The target was a ribosome-associated protein of the HPF/RaiA family from an unclassified Acidovorax, possibly a single domain of the full protein. Its binding site spanned a set of β-strands, a loop and a neighbouring helix. The binder was a helical miniprotein of 93 residues. All structures and binding effects reported here were predicted by computation, and none was measured.

Target sequence: MEIHINMGNGMDNRESLERWADAEIRKNLSRFNEGVRRVEVHLSDVNHDRGGADDKRCVIEALVPQHAPVVATHNAPTVDEAFRGAEAKLQRALDSALGKLKDQRDRTSIRTQPELLQP

Starting binder sequence: HEEEDEEFERLVEDIGEPFEYYMRGFYENNRDFFEDEDDLEEEFDDIIEFLARRFVREYERRNGRDYEQYEEEVYRRQRRRWREFLREQRRRQ

A model of the two together, with the target as the first chain:
Amino acid sequence: MEIHINMGNGMDNRESLERWADAEIRKNLSRFNEGVRRVEVHLSDVNHDRGGADDKRCVIEALVPQHAPVVATHNAPTVDEAFRGAEAKLQRALDSALGKLKDQRDRTSIRTQPELLQP
Amino acid sequence: HEEEDEEFERLVEDIGEPFEYYMRGFYENNRDFFEDEDDLEEEFDDIIEFLARRFVREYERRNGRDYEQYEEEVYRRQRRRWREFLREQRRRQ
């Protein structure tokens, strides 16, 4: 699993945030290491666009082979809360995406017996 | 003025396929987790805003021109498209 951390305009302490986010992904998404090729984290400040108190946004993209990218987003007052919210949503979405890939494979195997697939 | 309209429509056409790919995937992976349709629409709006900025910036780099003035209209057009999509899904339930 490759991990890439992207910081938007207005984000201070970029190196510290990058190290922190990398460590959090490795810790909390380790169960997806075999199913996910790459994770990209996008942290930004978005208050002027929404006019609200939740001015930190985290977008996490997970590249799953043979599937559209799995994307999650969360807005919160702090970077930590935005990241944790997006991460929880991402895990839920990854479980769904990986479950659908398994179901599609099972249907194909059931419909096409091994004897029929032999050259 | 008409050149600007053609240029904007070309931008919208060129970034449409990436938008479709991301947003359909997002819906398929998340549709079962939202009981409140307003929450799902909010998530769509947030993703669309992110993508509009990203794709317009990528288009700027490819063409060597400034397209920042179109970013807001790209967002509004995509938001309208995907809100209509969500209404259609509700009717099919």

The target's strands presented hydrophobic Val59 and Val71 alongside His42, Arg57, Glu61 and Thr73. Its loop contributed Ala68 and Pro69, and its helix contributed Lys89, Arg92, Ala93 and Lys100. The starting binder met this surface with its first two helices. Each variant was made from the parent sequence, meaning the best design up to that point, and compared with it.

## Variant 1

Y21F+N29K+F34Y was predicted to bind much more weakly, and no reliable pose was obtained. In the parent, binder Tyr21 lay against target Ala68 and Pro69, binder Asn29 touched target Ala93, and binder Phe34 had no consistent contact. Lysine at position 29 may have been repelled by the basic target helix, but the three changes could not be separated.

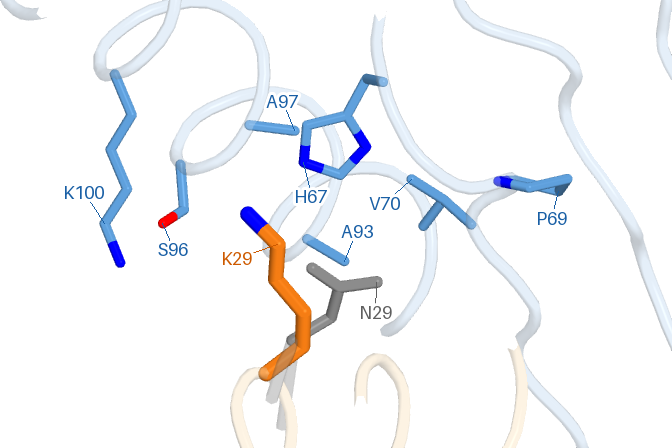
The N29K change near target Ala93, Ser96, Ala97 and Lys100, with the old side chain in gray, the new one in orange and target residues in blue. Here and below, any dashes link polar atoms that lie close in one sampled model; only those that persist from model to model count as bonds in the text.

## Variant 2

N29S left predicted affinity essentially unchanged. This residue in the first binder helix exchanged its contact with target Ala93 for one with target Val70. One small polar side chain apparently served as well as another, and the parent sequence was retained.

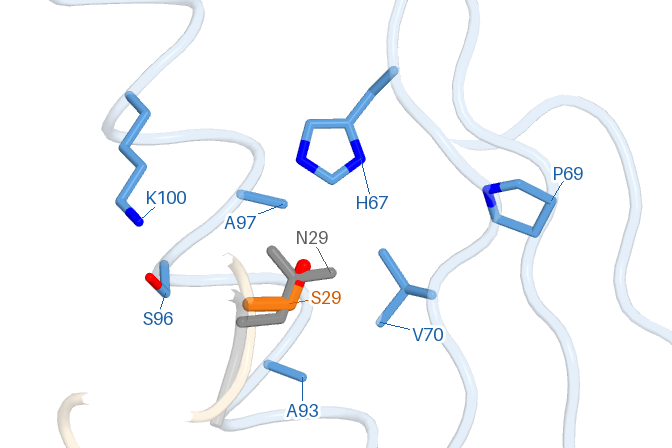
The N29S change, shown with target Val70, Ala93 and their neighbours.

## Variant 3

With F50W, predicted affinity increased greatly. Phe50, in the second binder helix, had packed against target His42 and Val59. Tryptophan kept those contacts and extended to target Glu61 and Val71, suggesting that the larger ring covered strand surface that phenylalanine had left exposed.

Elsewhere, binder Tyr21 gained a hydrogen bond to the backbone of target His67. Binder Arg53 came close to target Arg57, a pairing of like charges that did not cancel the gain. This variant became the parent sequence.

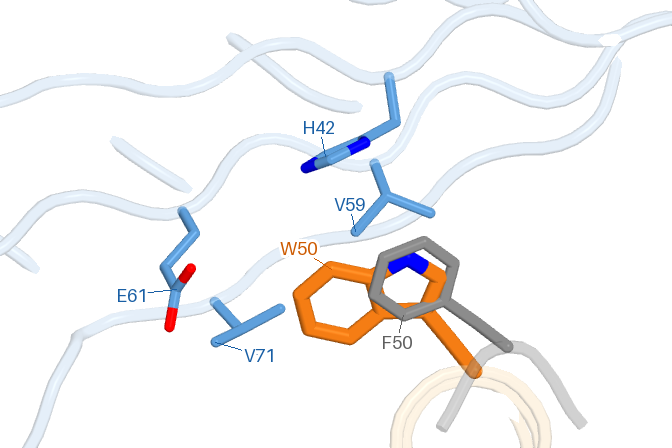
The F50W change, shown with target His42, Val59, Glu61 and Val71.

## Variant 4

F33D was a poorer predicted binder. Phe33, in the first binder helix, had rested against target Arg92, whereas aspartate only grazed it. The salt bridge from binder Glu28 to target Lys100 was also lost, as was the packing of binder Asn29 on target Ala93. An aromatic ring can lie along an arginine side chain, and the short acid probably could not replace that surface despite its complementary charge.

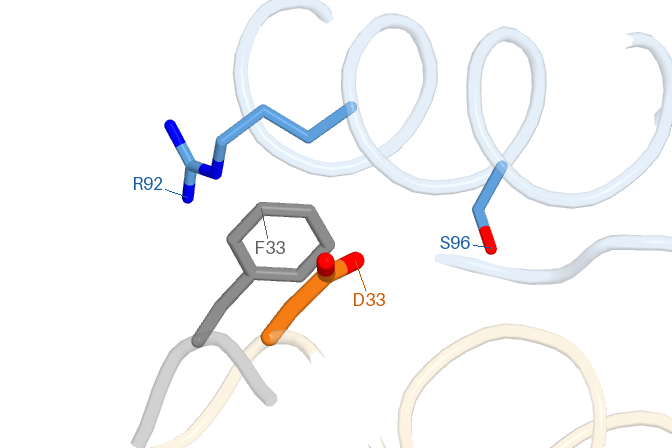
The F33D change beside target Arg92 and Ser96.

## Variant 5

The modelled interaction became much weaker with N30R+E43Q+D46Q, and the binder had no dependable placement. Binder Glu43 had formed a salt bridge with target Lys89. Binder Asn30 had lightly touched target Arg92 and Ala93, and binder Asp46 had lightly touched target Arg57 and Thr73. Removing two acids and adding an arginine plausibly spoiled the charge match with this basic region, although no single change could be blamed.

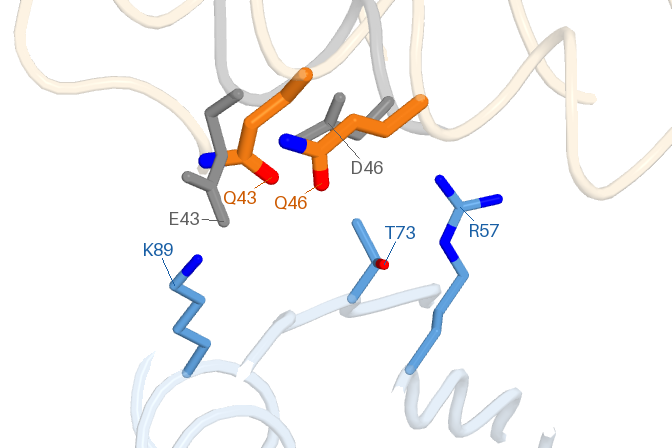
The D46Q and E43Q changes, shown with target Arg57, Thr73 and Lys89.

## Variant 6

G25A+F34Y+D46S was predicted to bind worse. All three binder positions made only marginal contact before and after: position 25 with target Ala68, position 46 with target Arg57 and Thr73, and position 34 with target Arg92 and then Lys89. The clearer loss was at binder Tyr21, which gave up its hydrogen bond to the target His67 backbone and its packing on target Pro69. The added methyl group at position 25, one helical turn away, may have disturbed the fit to the loop, but it was not tested alone.

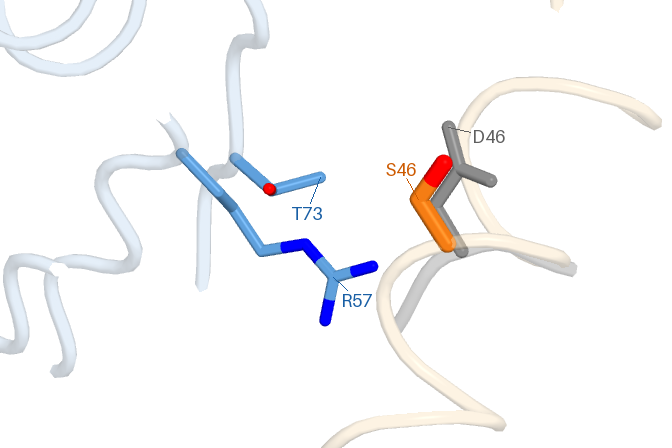
The D46S change beside target Arg57 and Thr73.

## Variant 7

Predicted affinity fell sharply for E43W+E49D, which yielded no trustworthy pose. Both changes affected salt bridges from the second binder helix, those of Glu43 to target Lys89 and Glu49 to target Arg57. Tryptophan replaced a charge with a bulky ring, while aspartate kept the charge but shortened its reach. Either could have contributed.

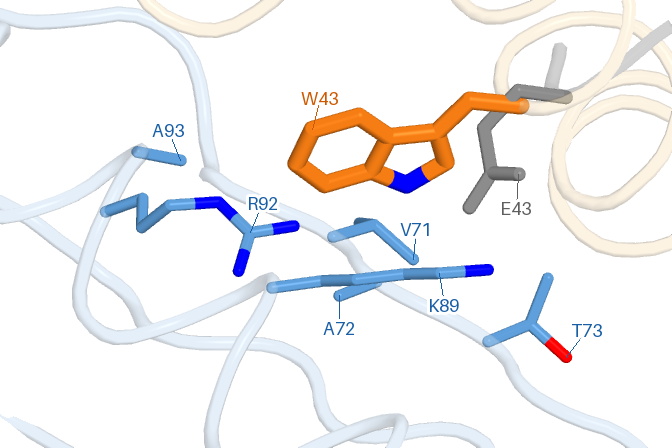
The E43W change, shown with target Thr73, Lys89, Arg92 and nearby residues.

## Variant 8

N29I was predicted to bind more weakly. Binder Asn29 had packed on target Ala93 and Ala97, and isoleucine contacted target His67, Val70 and Ala93 instead. Meanwhile, binder Glu28 lost its salt bridge to target Lys100, and binder Glu43 no longer packed on target Lys89. In this background, the new hydrophobic contacts seemed to come at the expense of the fit along the target helix.

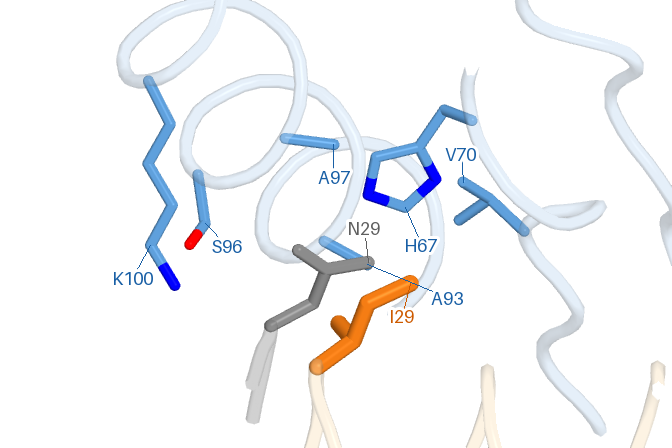
The N29I change among target His67, Val70, Ala93 and Ala97.

## Variant 9

N29T+E43D+R76E was a better predicted binder. Binder Thr29 kept the contact with target Ala93, though not with Ala97. Binder Asp43 preserved the salt bridge to target Lys89 and packed on target Thr73 rather than on the lysine. Position 76, in the third binder helix, had no consistent target contact in either form.

Binder Phe26 gained packing on target Val71, and binder Asp46 packed on target Arg57 and hydrogen-bonded to target Asn75. Binder Tyr21 lost a hydrogen bond to the target Ala68 backbone, and binder Trp50 lost contact with target Val71. The shorter acid may have let the second helix settle against the strands, and the more negative net charge may have suited the site, but neither effect was isolated. All three changes entered the parent sequence.

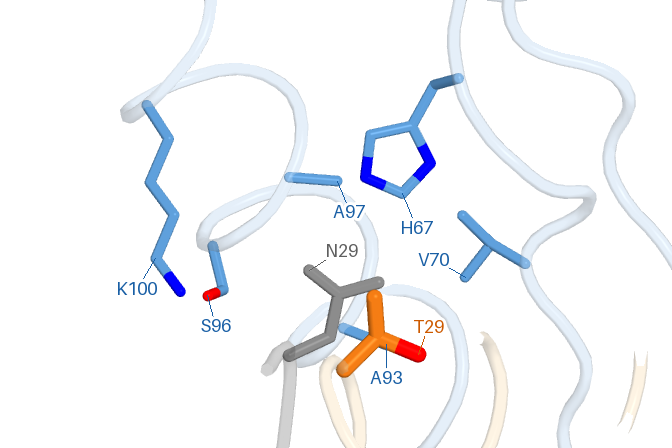
The N29T change, shown with target Ala93, Ala97 and surrounding residues.

## Variant 10

T29I+F33N+D46N was predicted to bind about as well as the parent. Binder Ile29 added contacts with target His67, Ser96 and Ala97 to the existing one with Ala93. Binder Asn33 only brushed target Arg92, Ala93 and Ser96, where phenylalanine had packed on the arginine. Binder Asn46 replaced the salt bridge to target Arg57 with a hydrogen bond and lost the bond to target Asn75. The wider packing at position 29 may have offset these losses. The changes were not carried forward.

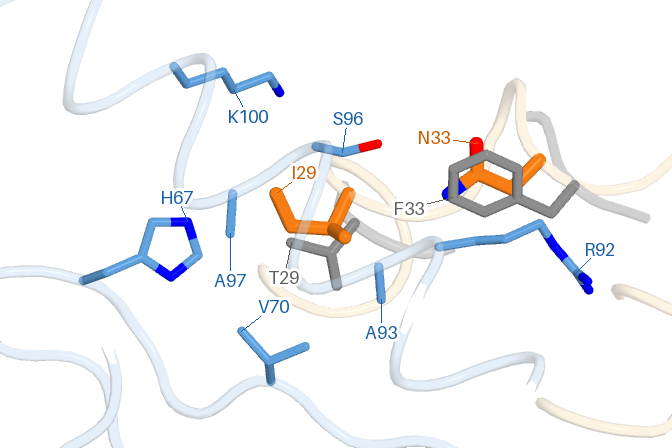
The T29I and F33N changes, shown with target His67, Arg92, Ala93, Ser96 and Ala97.

## Variant 11

Y22W+N30W+D43G was a far poorer predicted binder. Binder Tyr22 had hydrogen-bonded to target Glu61 and packed on target Glu61, Pro69 and Val71; tryptophan lost the bond and the proline contact. Binder Trp30 kept the hydrogen bond that asparagine had made to the target Val71 backbone and added packing on target Ala72, Lys89 and Ala93. Binder Gly43 lost the salt bridge to target Lys89 and scarcely reached target Thr73.

The pose shifted. Binder Phe33 gained contact with target Ser96, but binder Tyr21, Phe26 and Asp46 stopped packing on target Ala68, Val71 and Arg57, respectively. The two large rings may have displaced a binder that had also lost a charged anchor.

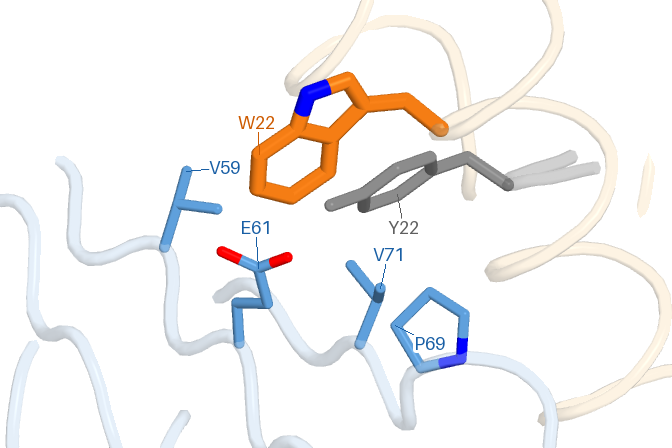
The Y22W change, shown with target Val59, Glu61, Pro69 and Val71.

## Variant 12

For F26W+N30Q, predicted affinity decreased. Binder Phe26 had packed on target Val71, which the larger tryptophan hardly touched. Binder Gln30 retained the hydrogen bond to the backbone of that valine and added contact with target Ala93. Binder Thr29 and Trp50 gained packing on target Ser96 and Val71, respectively, while binder Asp43 left target Thr73. A poorer fit of the ring at position 26 was a possible cause, although the glutamine could not be excluded.

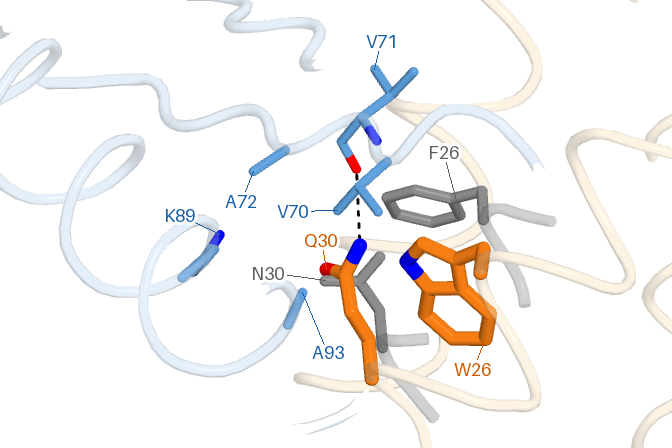
The N30Q and F26W changes, shown with target Val71, Ala72, Lys89 and Ala93.

## Variant 13

Y22F+F26D+D46R was predicted to bind much worse and gave no credible pose. Binder Phe22 lacked the hydroxyl that had bonded to target Glu61. Binder Asp26 put a charge where a ring had covered target Val71, and binder Arg46 reversed the charge that had paired with target Arg57. Each change was chemically unfavorable on its face, and their shares of the loss were unknown.

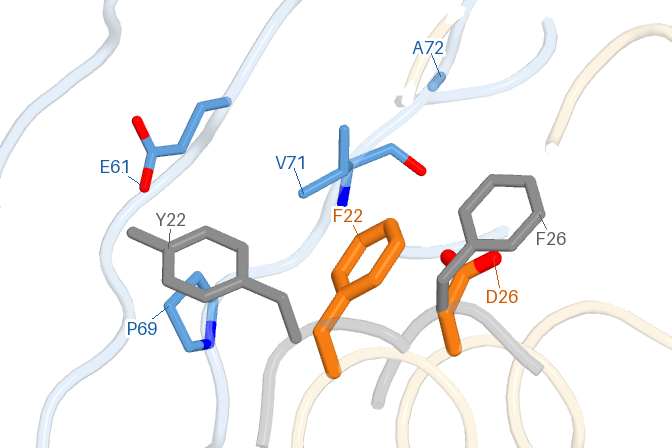
The Y22F and F26D changes laid onto the parent's pose, with target Glu61, Pro69, Val71 and Ala72.

## Variant 14

I47V+R54K was predicted to bind more tightly. Both changes in the second binder helix preserved the existing contacts: Val47 packed on target Val71 and Thr73, and Lys54 formed a salt bridge with target Glu61. Binder Trp50 regained its packing on target Val71. The smaller side chains on either side may have given the tryptophan room to settle, though the credit could not be divided between them. The pair was added to the parent sequence.

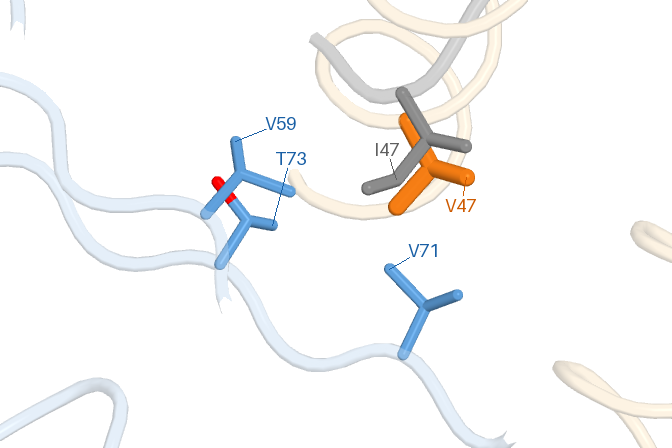
The I47V change, shown with target Val59, Val71 and Thr73.

## Variant 15

Y22R+N30Q made the modelled interaction much weaker. Binder Arg22 formed a salt bridge with target Glu61 in place of the tyrosine hydrogen bond and still touched target Pro69, but it no longer packed on target Glu61 or Val71. Binder Gln30 bonded to the target Val71 backbone and packed on target Ala93, residues that asparagine had only skimmed in this parent. The new polar contacts apparently did not make up for the lost aromatic packing.

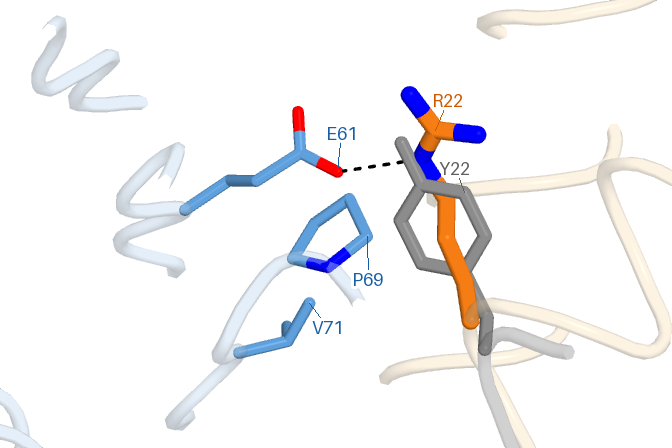
The Y22R change beside target Glu61, Pro69 and Val71.

## Variant 16

Predicted affinity dropped with Y21A+N30Q+F33G. Binder Tyr21 had packed on target Ala68 and Pro69 and bonded to the Ala68 backbone, whereas alanine kept only a faint contact with Ala68. Binder Gly33 lost the packing on target Arg92, and binder Gln30 again engaged the target Val71 backbone and Ala93. Binder Phe26, Glu28 and Asp43 also lost their respective interactions with target Val71, Lys100 and Thr73. Removing a ring from each end of the first helix's contact face probably loosened its hold.

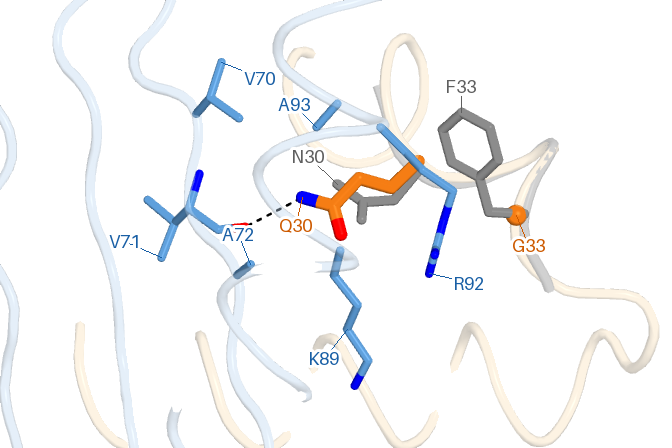
The N30Q and F33G changes, shown with target Val71, Arg92, Ala93 and nearby residues.

## Variant 17

Y21G+Y22R+Q93M was predicted to bind far more weakly, and its pose could not be established. The variant removed both binder tyrosines, which had together covered target Glu61, Ala68, Pro69 and Val71. Glycine may also have destabilized the first helix. Binder Gln93, at the chain's end, had made no consistent target contact, so its replacement was the least likely cause.

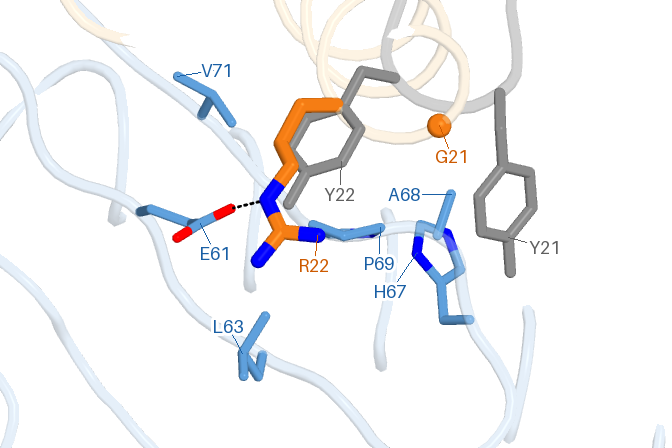
The Y22R and Y21G changes, shown with target Glu61, Ala68, Pro69, Val71 and their neighbours.

## Variant 18

Y22R alone caused a large decrease in predicted affinity. As in variant 15, binder Arg22 paired with target Glu61 and touched target Pro69 but lost the packing on target Glu61 and Val71. This change was therefore sufficient for a large loss without N30Q. Tyrosine probably suited the position because it combined a ring for the hydrophobic surface with a hydroxyl for the acid.

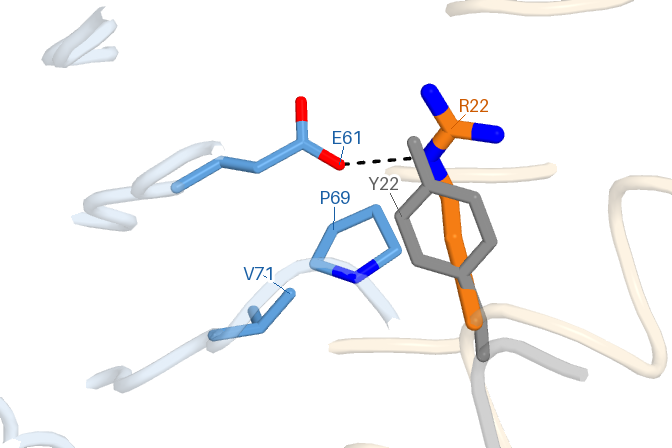
The single Y22R change, shown with target Glu61, Pro69 and Val71.

## Final design and requirements of the site

The best design was variant 14, which carried N29T+E43D+I47V+F50W+R54K+R76E relative to the start. It was predicted to bind much more tightly than the starting binder, and its interface was modelled with confidence.

Final binder sequence: HEEEDEEFERLVEDIGEPFEYYMRGFYETNRDFFEDEDDLEEDFDDVIEWLARKFVREYERRNGRDYEQYEEEVYERQRRRWREFLREQRRRQ

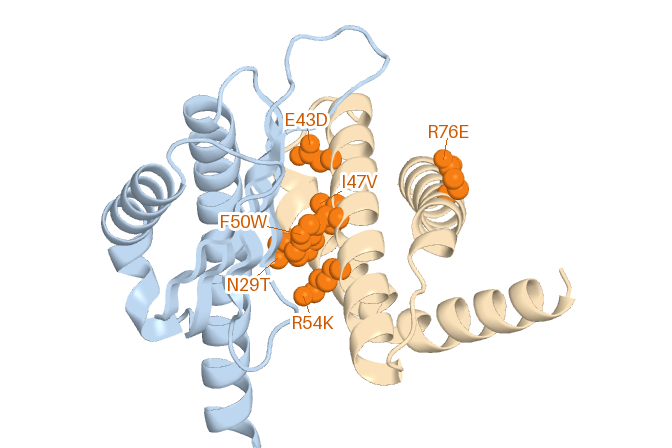
The final complex, with the target in pale blue, the binder in pale orange and the side chains that differ from the start as orange spheres.

The predictions favored aromatic and hydrophobic cover over the target's strands and loop. The clearest evidence was for tryptophan at binder position 50, spanning target His42, Val59, Glu61 and Val71, and for tyrosine at position 22, which covered target Pro69 and Val71 while bonding to Glu61. Binder Phe26 and Val47 completed the packing around target Val71. At the edges, binder Tyr21 held the target loop and binder Phe33 lay on target Arg92. Small polar residues served at position 29, where isoleucine was unfavorable alone but tolerated in one combination.

Around this core, the favored design matched the target's charges. Binder Glu28 paired with target Lys100, Asp43 with target Lys89, Asp46 and Glu49 with target Arg57, and Lys54 with target Glu61. Most evidence for these pairs came from combined changes, and neutral asparagine at position 46 was tolerated in one of them.

The predictions argued against trading a well-packed ring for a complementary charge, as in Y22R and F33D. Combinations that removed the acid at binder position 43, added positive charge opposite the target's basic residues, or placed tryptophan at positions 22, 26, 30 or 43 were also predicted to bind worse. Added bulk was favored at position 50, where it extended the packing while preserving that residue's existing contacts.